The surface the binder came to cover was a patch of helices and adjoining loops, with hydrophobic side chains set among polar and charged ones. It belonged to a glycerol-3-phosphate dehydrogenase NAD-dependent N-terminal domain-containing protein from Actinomycetes, and the binder was a 118-residue nanobody. All structures and binding effects here were computed, and experiments would be needed to confirm them.

The target sequence, possibly a single domain: MSRRVAVYGAGSWGTAFSLVLADAGCEVTLWGRRPALTKAINETRSNPDYLPDVKLPANVTATSEPAEAARGADIVVLAVSAQNARTLMEAWHVLWEPRTVFVSLMKGIELGTGRVMSEVIAETTGAGSELMGILENGSGRNFVTVTNVSFSATCLAAEIPWSWGFCLC

The starting nanobody: QVQLVESGGGLVRPGGSLRLSCAASGSISSINSMGWYRQAPGKQRELVARINKYGITAYADSVKGRFTISRDNAKNAVYLQMNSLKPEDTAVYYCNAVRIQGGRTDYWGQGTQVTVSS

The predicted pose of the binder on its target:
């Protein structure tokens, strides 16, 4: 069975991670704020603004509607700006199922509060640490282990971002 | 703690309408969202509609355009207007309230039966 994954954030990392997930067999919906960009992604199979040299497979679909990305998603990948995360997630949490697994690609802390992204996710959604994974660009060193029946032990120990496609999907 | 009281269920012919009500009482200041789930015999409980304190809603695809969730902040109540009812809408409907405060806590009502039959 193909998993459905919502990726929120159509910047460089969100787009690249969508490719990793799609290559591993997930059905991916990539949310981006700008309708013109998401239309361009769908029409050209490329993100012209952030990853123009990479062709996206057909199992990546872009949308500017956050509810459309959430439909049927078992996993939510968060790749928005750390400084916008709380506001966006406070609005969006009703779109997600209670058992949703969150994977954060967001970098840094929330200025003003000092919260790390796992805390922002917990405070906006109520998700416990068992429903979260934290991935940082180019490194596995700062993983928050995601533990549930949907992931293998090999995936939870992975330090290389590209291996997460096999684990999540 | 939070107590949820549902009302408005019943028997209705296909194409008819019902309005479900759910009032929350108790320690309600930290309730983040409220909504409705339903369970038909032999099936898993499924989302029908949810609404958060900012007015943002989510609906199951099977009820979009027919059902409308709304809330009354002063009464801490949520309503489900169900129009164009079909036999497949027959289920026990449960009110749900979610508190997000150091973790997620769900509260459930006892359920109200909705039966759509000729």
């Amino acid at each position: 069975m193909s998993r459905r994954v919502a990726v929120y954030g159509a910047g460089s990392w969100g787009t690249a991670f969508s490719l990793v997930l799609a290559d591993a067999g997930c059905e991916v919906t990539l949310w981006g704020r700008r309708p013109a960009l998401t239309k361009a992604i769908n029409e050209t199979r490329s993100n012209p603004d952030y990853l123009p040299d990479v062709k996206l497979p057909a199992n990546v679909t872009a949308t500017s509607e956050p509810a459309e990305a959430a439909r049927g998603a078992d996993i939510v990948v968060l790749a928005v700006s750390a400084q916008n995360a709380r506001t966006l997630m406070e609005a969006w949490h009703v779109l997600w199922e209670p058992r949703t697994v969150f994977v954060s690609l967001m970098k840094g802390i929330e200025l003003g509060t000092g919260r790390v992204m796992s805390e922002v996710i917990a405070e906006t959604t109520g998700a416990g640490s068992e429903l979260m994974g934290i991935l940082e660009n180019g490194s596995g060193r700062n993983f928050v282990t995601v533990t549930n029946v949907s992931f293998s032990a090999t995936c939870l120990a992975a330090e290389i971002p590209w291996s997460w496609g096999f684990c999540l999907c | 703690q939070v107590q949820l009281v549902e009302s408005g269920g019943g028997l209705v012919r296909p194409g008819g309408s019902l309005r479900l009500s759910c009032a929350a009482s108790g320690s309600i200041s930290s309730i983040n969202s409220m909504g409705w789930y339903r369970q038909a015999p032999g099936k898993q409980r499924e989302l029908v509609a949810r609404i958060n304190k900012y007015g943002i809603t989510a609906y199951a695809d099977s009820v979009k355009g027919r059902f409308t969730i709304s809330r009354d902040n002063a009464k801490n109540a949520v309503y489900l207007q169900m129009n164009s009812l079909k036999p497949e809408d027959t289920a026990v409907y449960y009110c749900n309230a979610v508190r997000i405060q150091g973790g997620r806590t769900d509260y459930w009502g006892q359920g109200t039966q909705v039966t759509v039959s000729s």

Residues were numbered sequentially along each chain, not by an antibody scheme. Each variant was made from, and compared with, the best design so far. Initially that was the starting nanobody, which could not be placed reliably on the target.

With R50→W in the binder's CDR2, predicted binding worsened. A flexible cation had become a broad aromatic ring, but neither version had a dependable pose, so there were no contacts to explain the loss.

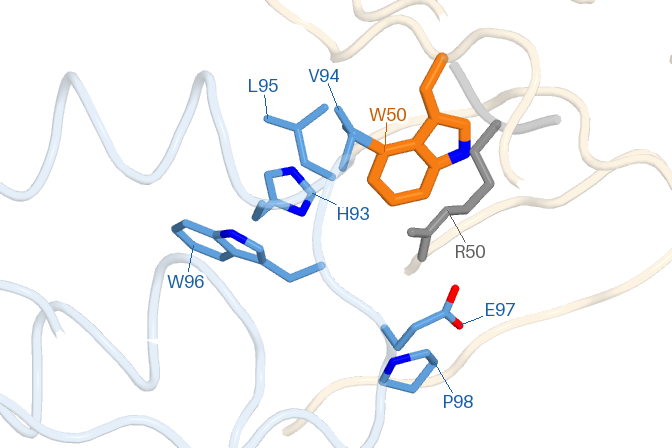
R50→W near target residues H93 to P98, with the old side chain gray, the new one orange and the target's residues blue. Only one of the repeated predictions is pictured each time, with dashes for its possible hydrogen bonds; the description keeps to bonds found in a majority of the models.

Variant N32→Y/N52→H/I100→M, with a mutation in each CDR, was modelled as a poorer binder. Two small amides became rings and a branched hydrophobe became a flexible one. The placement stayed uncertain, and no single mutation could be blamed.

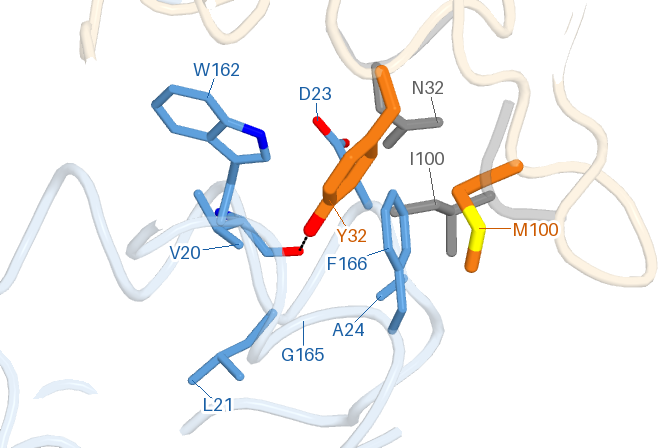
I100→M and N32→Y, with the old binder laid onto the new pose, near target residues including L21, W162 and F166.

When G103→I was introduced into CDR3, the predicted complex was weaker. Glycine allows backbone turns that a branched residue resists, so the loop may have been strained, although no settled interface was available to check.

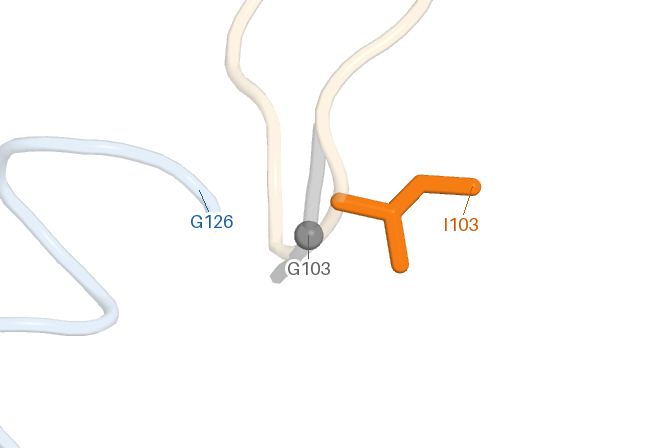
G103→I beside the target's G126.

Computed binding worsened with N52→W/T57→I/I100→K. CDR2 gained hydrophobic bulk and CDR3 a positive charge, but the nanobody still lacked a clear position, and the effects could not be separated.

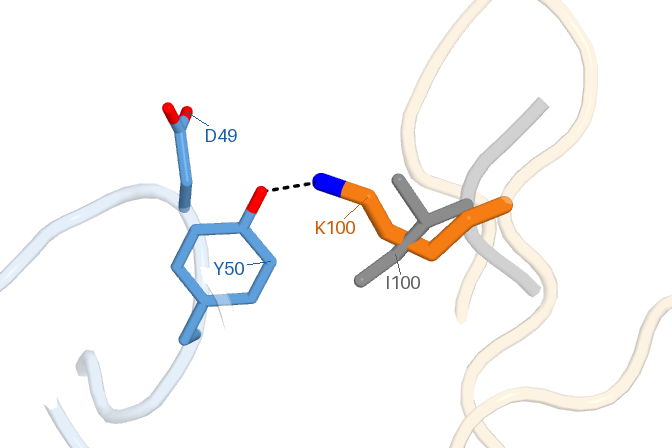
I100→K near the target's D49 and Y50, with the old binder laid onto the new pose.

Variant G103→S behaved as a compromised binder in the prediction, again without a trustworthy pose. Even a small polar side chain was unwelcome at this CDR3 position, suggesting that bulk alone had not been isoleucine's problem.

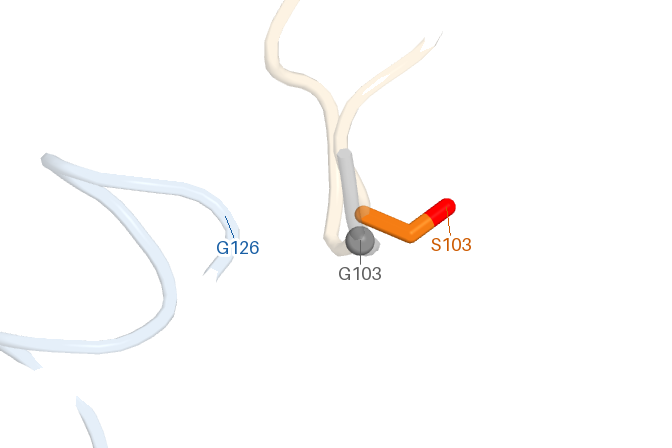
G103→S beside the target's G126.

Introducing A58→I into CDR2 weakened the modelled complex. The larger side chain offered more hydrophobic surface, but the docking remained unresolved and gave no reason for the decline.

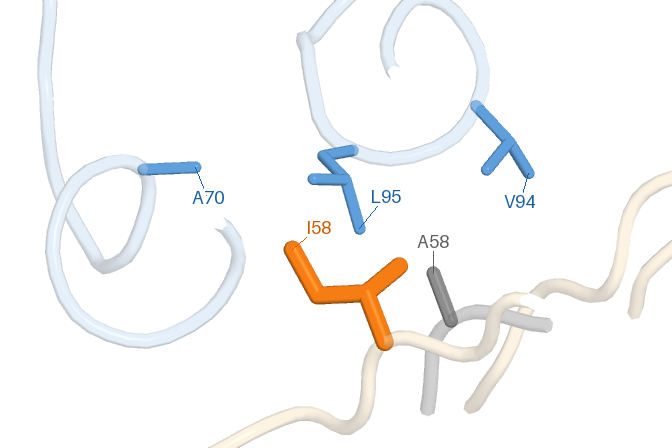
A58→I near the target's A70, V94 and L95.

For N52→K in CDR2, the predicted verdict was worse binding. A short neutral amide had become a long cation, with no credible contacts to compare before or after.

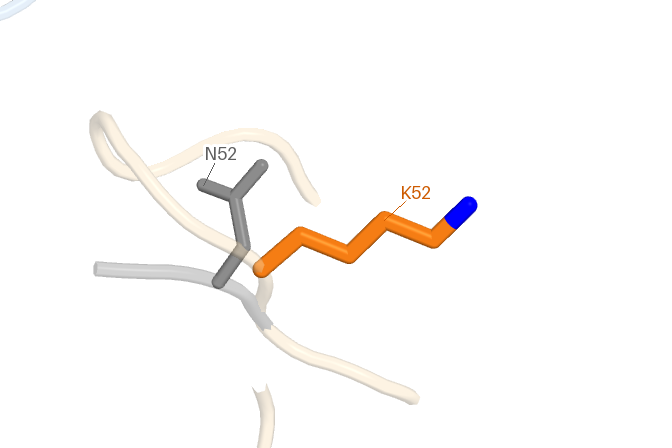
N52→K, with the old binder laid onto the new pose and no target residue close enough to draw.

Variant G103→V came out as a poorer predicted binder, still with no definite placement. Isoleucine, serine and valine had all lost to glycine, consistent with CDR3 needing backbone freedom there.

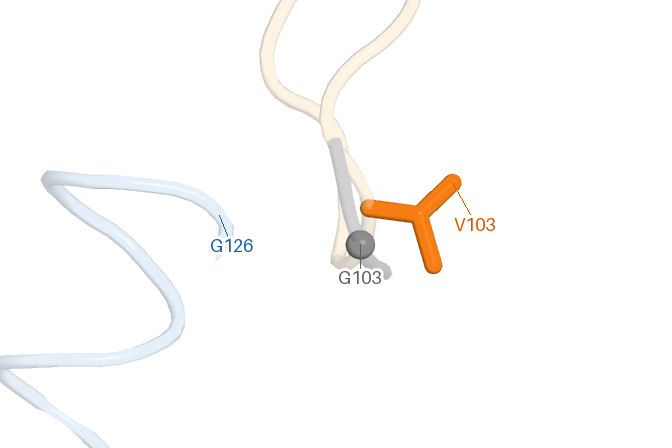
G103→V beside the target's G126.

When I100→F was introduced into CDR3, the predicted complex was far tighter, and this became the best design so far. The nanobody now had a well-defined pose, with F100 lying against the target's H93 and against T124, T125 and G126, where a helix ended. A flat ring plausibly spanned these two stretches of chain better than isoleucine could. Methionine and lysine had appeared here only alongside other mutations, so neither gave a clean comparison.

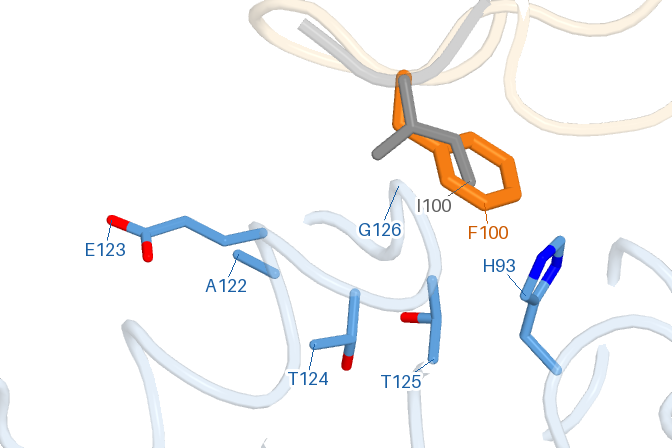
I100→F with the target's H93 and A122 to G126.

With S33→K/R50→Y/I56→G across CDR1 and CDR2, predicted binding worsened sharply, and the pose became uncertain again. Beforehand, the binder's S33 had grazed the target's H93 and V94, R50 had hydrogen-bonded to the backbone of V94 and W96 while leaning on V94, and I56 had covered A91 and V94. Losing arginine's hydrogen bonds, stripping away the isoleucine side chain or crowding in a lysine could each have hurt.

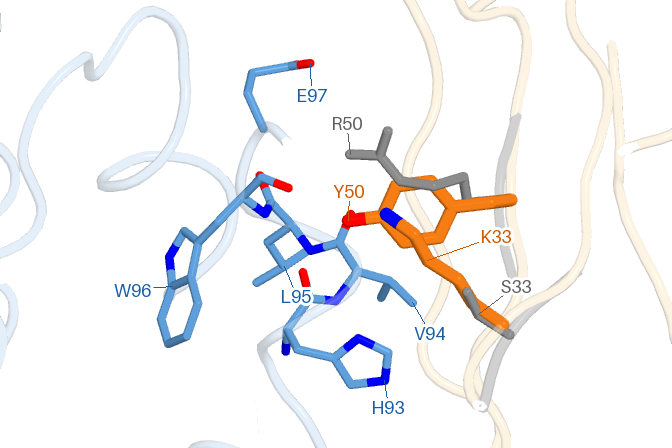
R50→Y and S33→K near target residues H93 to E97, with the variant laid onto the earlier design's pose.

Variant N32→T in CDR1 was modelled as a severely compromised binder and could no longer be placed reliably. N32 had only brushed the target's H93, so its contacts did not explain so large a loss. Threonine's branching close to the backbone may have altered the loop.

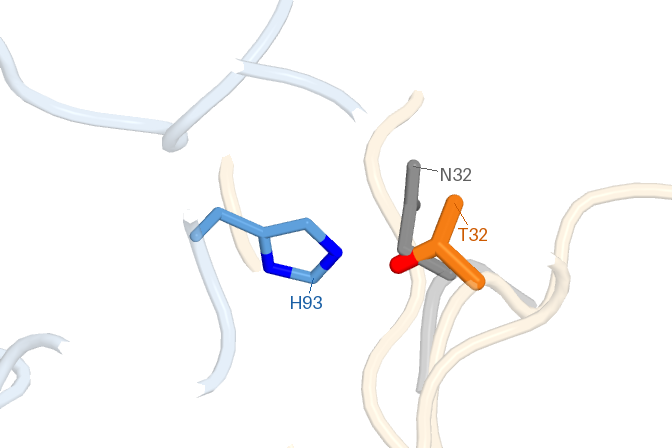
N32→T beside the target's H93, with the variant laid onto the earlier design's pose.

Putting N32→Y into the same loop made the computed complex far weaker, and again the pose was lost. Since a small residue and a large one had both failed, I suspected that asparagine's particular geometry mattered more than its faint contact with the target's H93 implied.

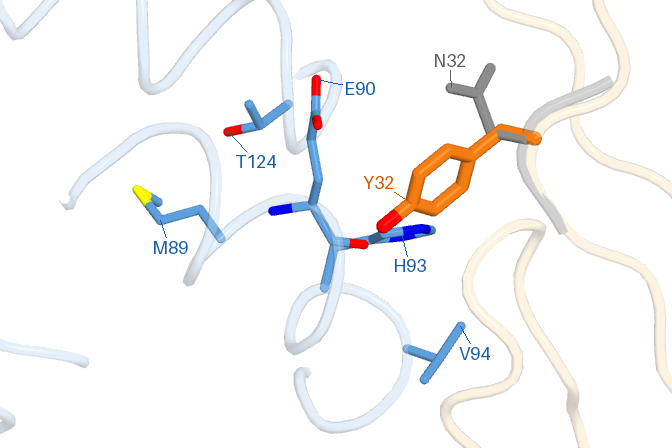
N32→Y near the target's M89, E90, H93, V94 and T124, with the variant laid onto the earlier design's pose.

Expected binding fell steeply with N52→L in CDR2. The asparagine had hydrogen-bonded to the target's backbone at E90 and A91 and rested on V94, whereas the leucine variant had no convincing pose. Leucine could not make those bonds, and its bulky nonpolar tip probably fitted badly so close to the helix backbone.

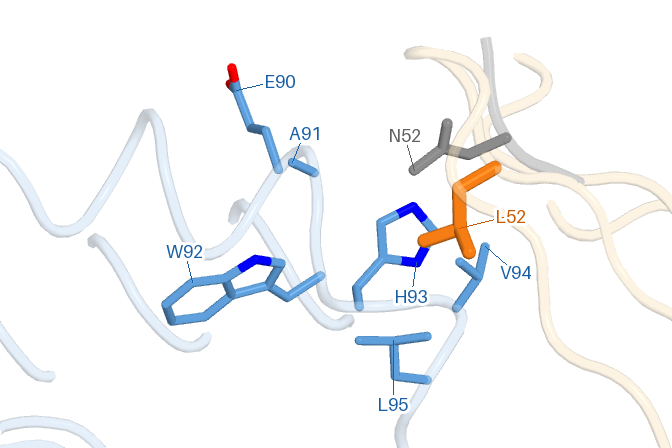
N52→L near target residues E90 to L95, with the variant laid onto the earlier design's pose.

Variant I56→F in CDR2 behaved as an improved binder in the prediction and was carried forward with F100. Isoleucine had touched the target's A91 and V94, while the ring lay over E90 and A91. Nearby, the binder's A58 took up contact with V94, and its N32 and N52 both gained hydrogen bonds to H93, although N52 lost its bond to the A91 backbone. The benefit may have come as much from this resettling as from the larger hydrophobic face.

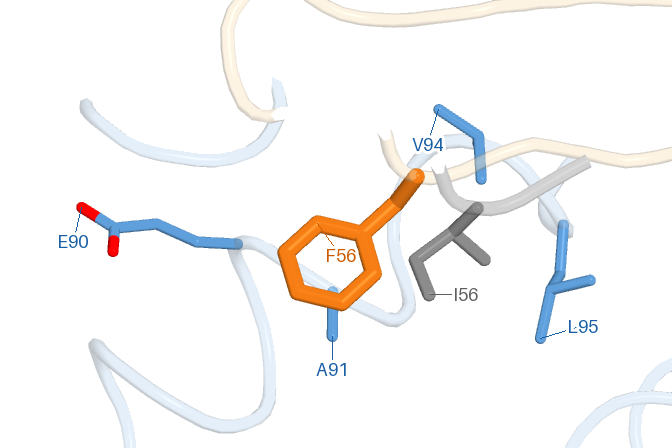
I56→F with the target's E90, A91, V94 and L95.

When I28→V/N52→A/G102→Y was introduced, the modelled complex was tighter, and all three mutations joined the best design so far. Neither position 28 in CDR1 nor 102 in CDR3 made lasting contact with the target, before or after. At 52, hydrogen bonds to the target's E90 backbone and H93, and contact with V94, gave way to a methyl group against A91. The binder's S33 now pressed on H93 and hydrogen-bonded to it as N32 lost that bond, while F56 reached the target's W92 and the binder's Y54 left E90.

Alanine may have let CDR2 nestle against the helix, which would fit the poor showing of every variant with leucine, lysine, histidine or tryptophan at 52. Asparagine's hydrogen bonds were evidently dispensable in this setting, but alanine was never tested alone and could not be given the credit.

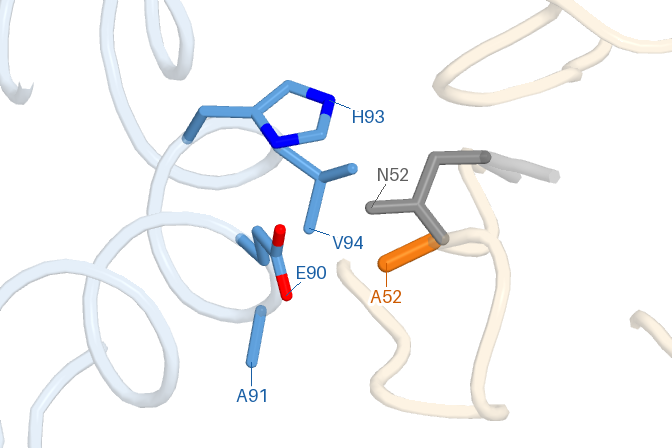
N52→A with the target's E90, A91, H93 and V94.

With F56→Y in CDR2, predicted binding worsened greatly, so phenylalanine stayed. By then F56 sat in a hydrophobic cluster formed by the target's P66, A91, W92, V94 and L95. Tyrosine kept all of these but V94 and added a backbone-to-backbone hydrogen bond with A91. The binder's A52 picked up V94, but A58 lost it, and the salt bridge from framework D61 to the target's R71 broke. The hydroxyl was probably costly to accommodate among nonpolar groups and may have shifted the nanobody.

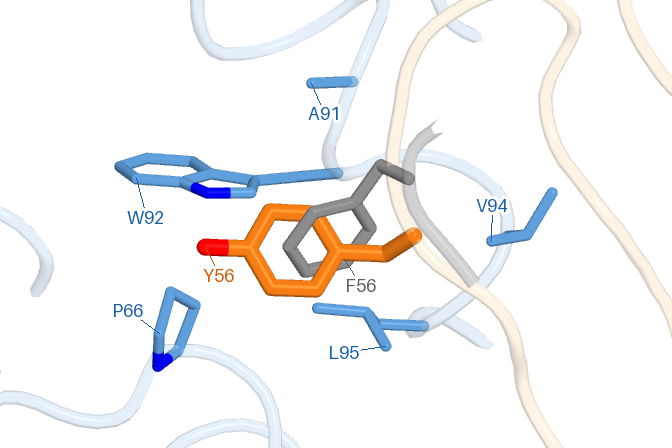
F56→Y with the target's P66, A91, W92, V94 and L95.

The best design overall carried I28→V/N52→A/I56→F/I100→F/G102→Y. It was predicted to bind far better than the starting nanobody, through a confidently modelled interface.

Its sequence: QVQLVESGGGLVRPGGSLRLSCAASGSVSSINSMGWYRQAPGKQRELVARIAKYGFTAYADSVKGRFTISRDNAKNAVYLQMNSLKPEDTAVYYCNAVRFQYGRTDYWGQGTQVTVSS

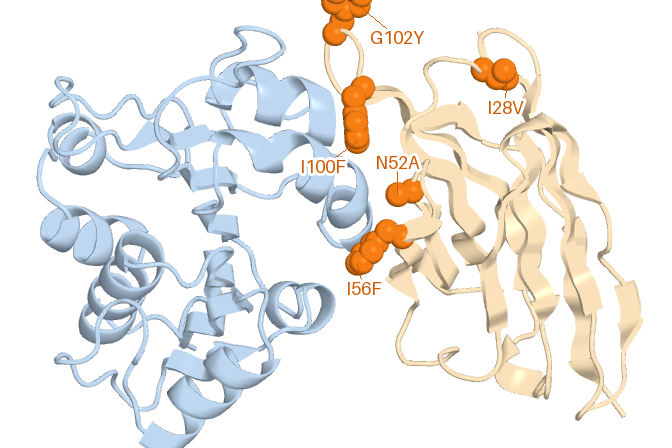
The whole final complex, with the target pale blue, the binder pale orange and the side chains that differ from the start as orange spheres.

What the predictions favored against this target was a pair of phenylalanines: F100 spanning the target's H93 and T124 to G126, and F56 in the hydrophobic cluster around W92. Around them, the binder had small residues against the helix, with S33 hydrogen-bonding to H93, A52 on A91, and A58 on V94 and L95. Charged side chains completed the interface, R50 bonding to the V94 backbone, R104 resting on P98 and D61 pairing with R71. The binder's K64 also lay near R71, a possible repulsion that went untested.

The predictions also favored keeping asparagine at 32, arginine at 50 and glycine at 103, though that glycine was tested only before a pose emerged. They argued against bulky side chains at 52, and against adding even a hydroxyl to the ring at 56.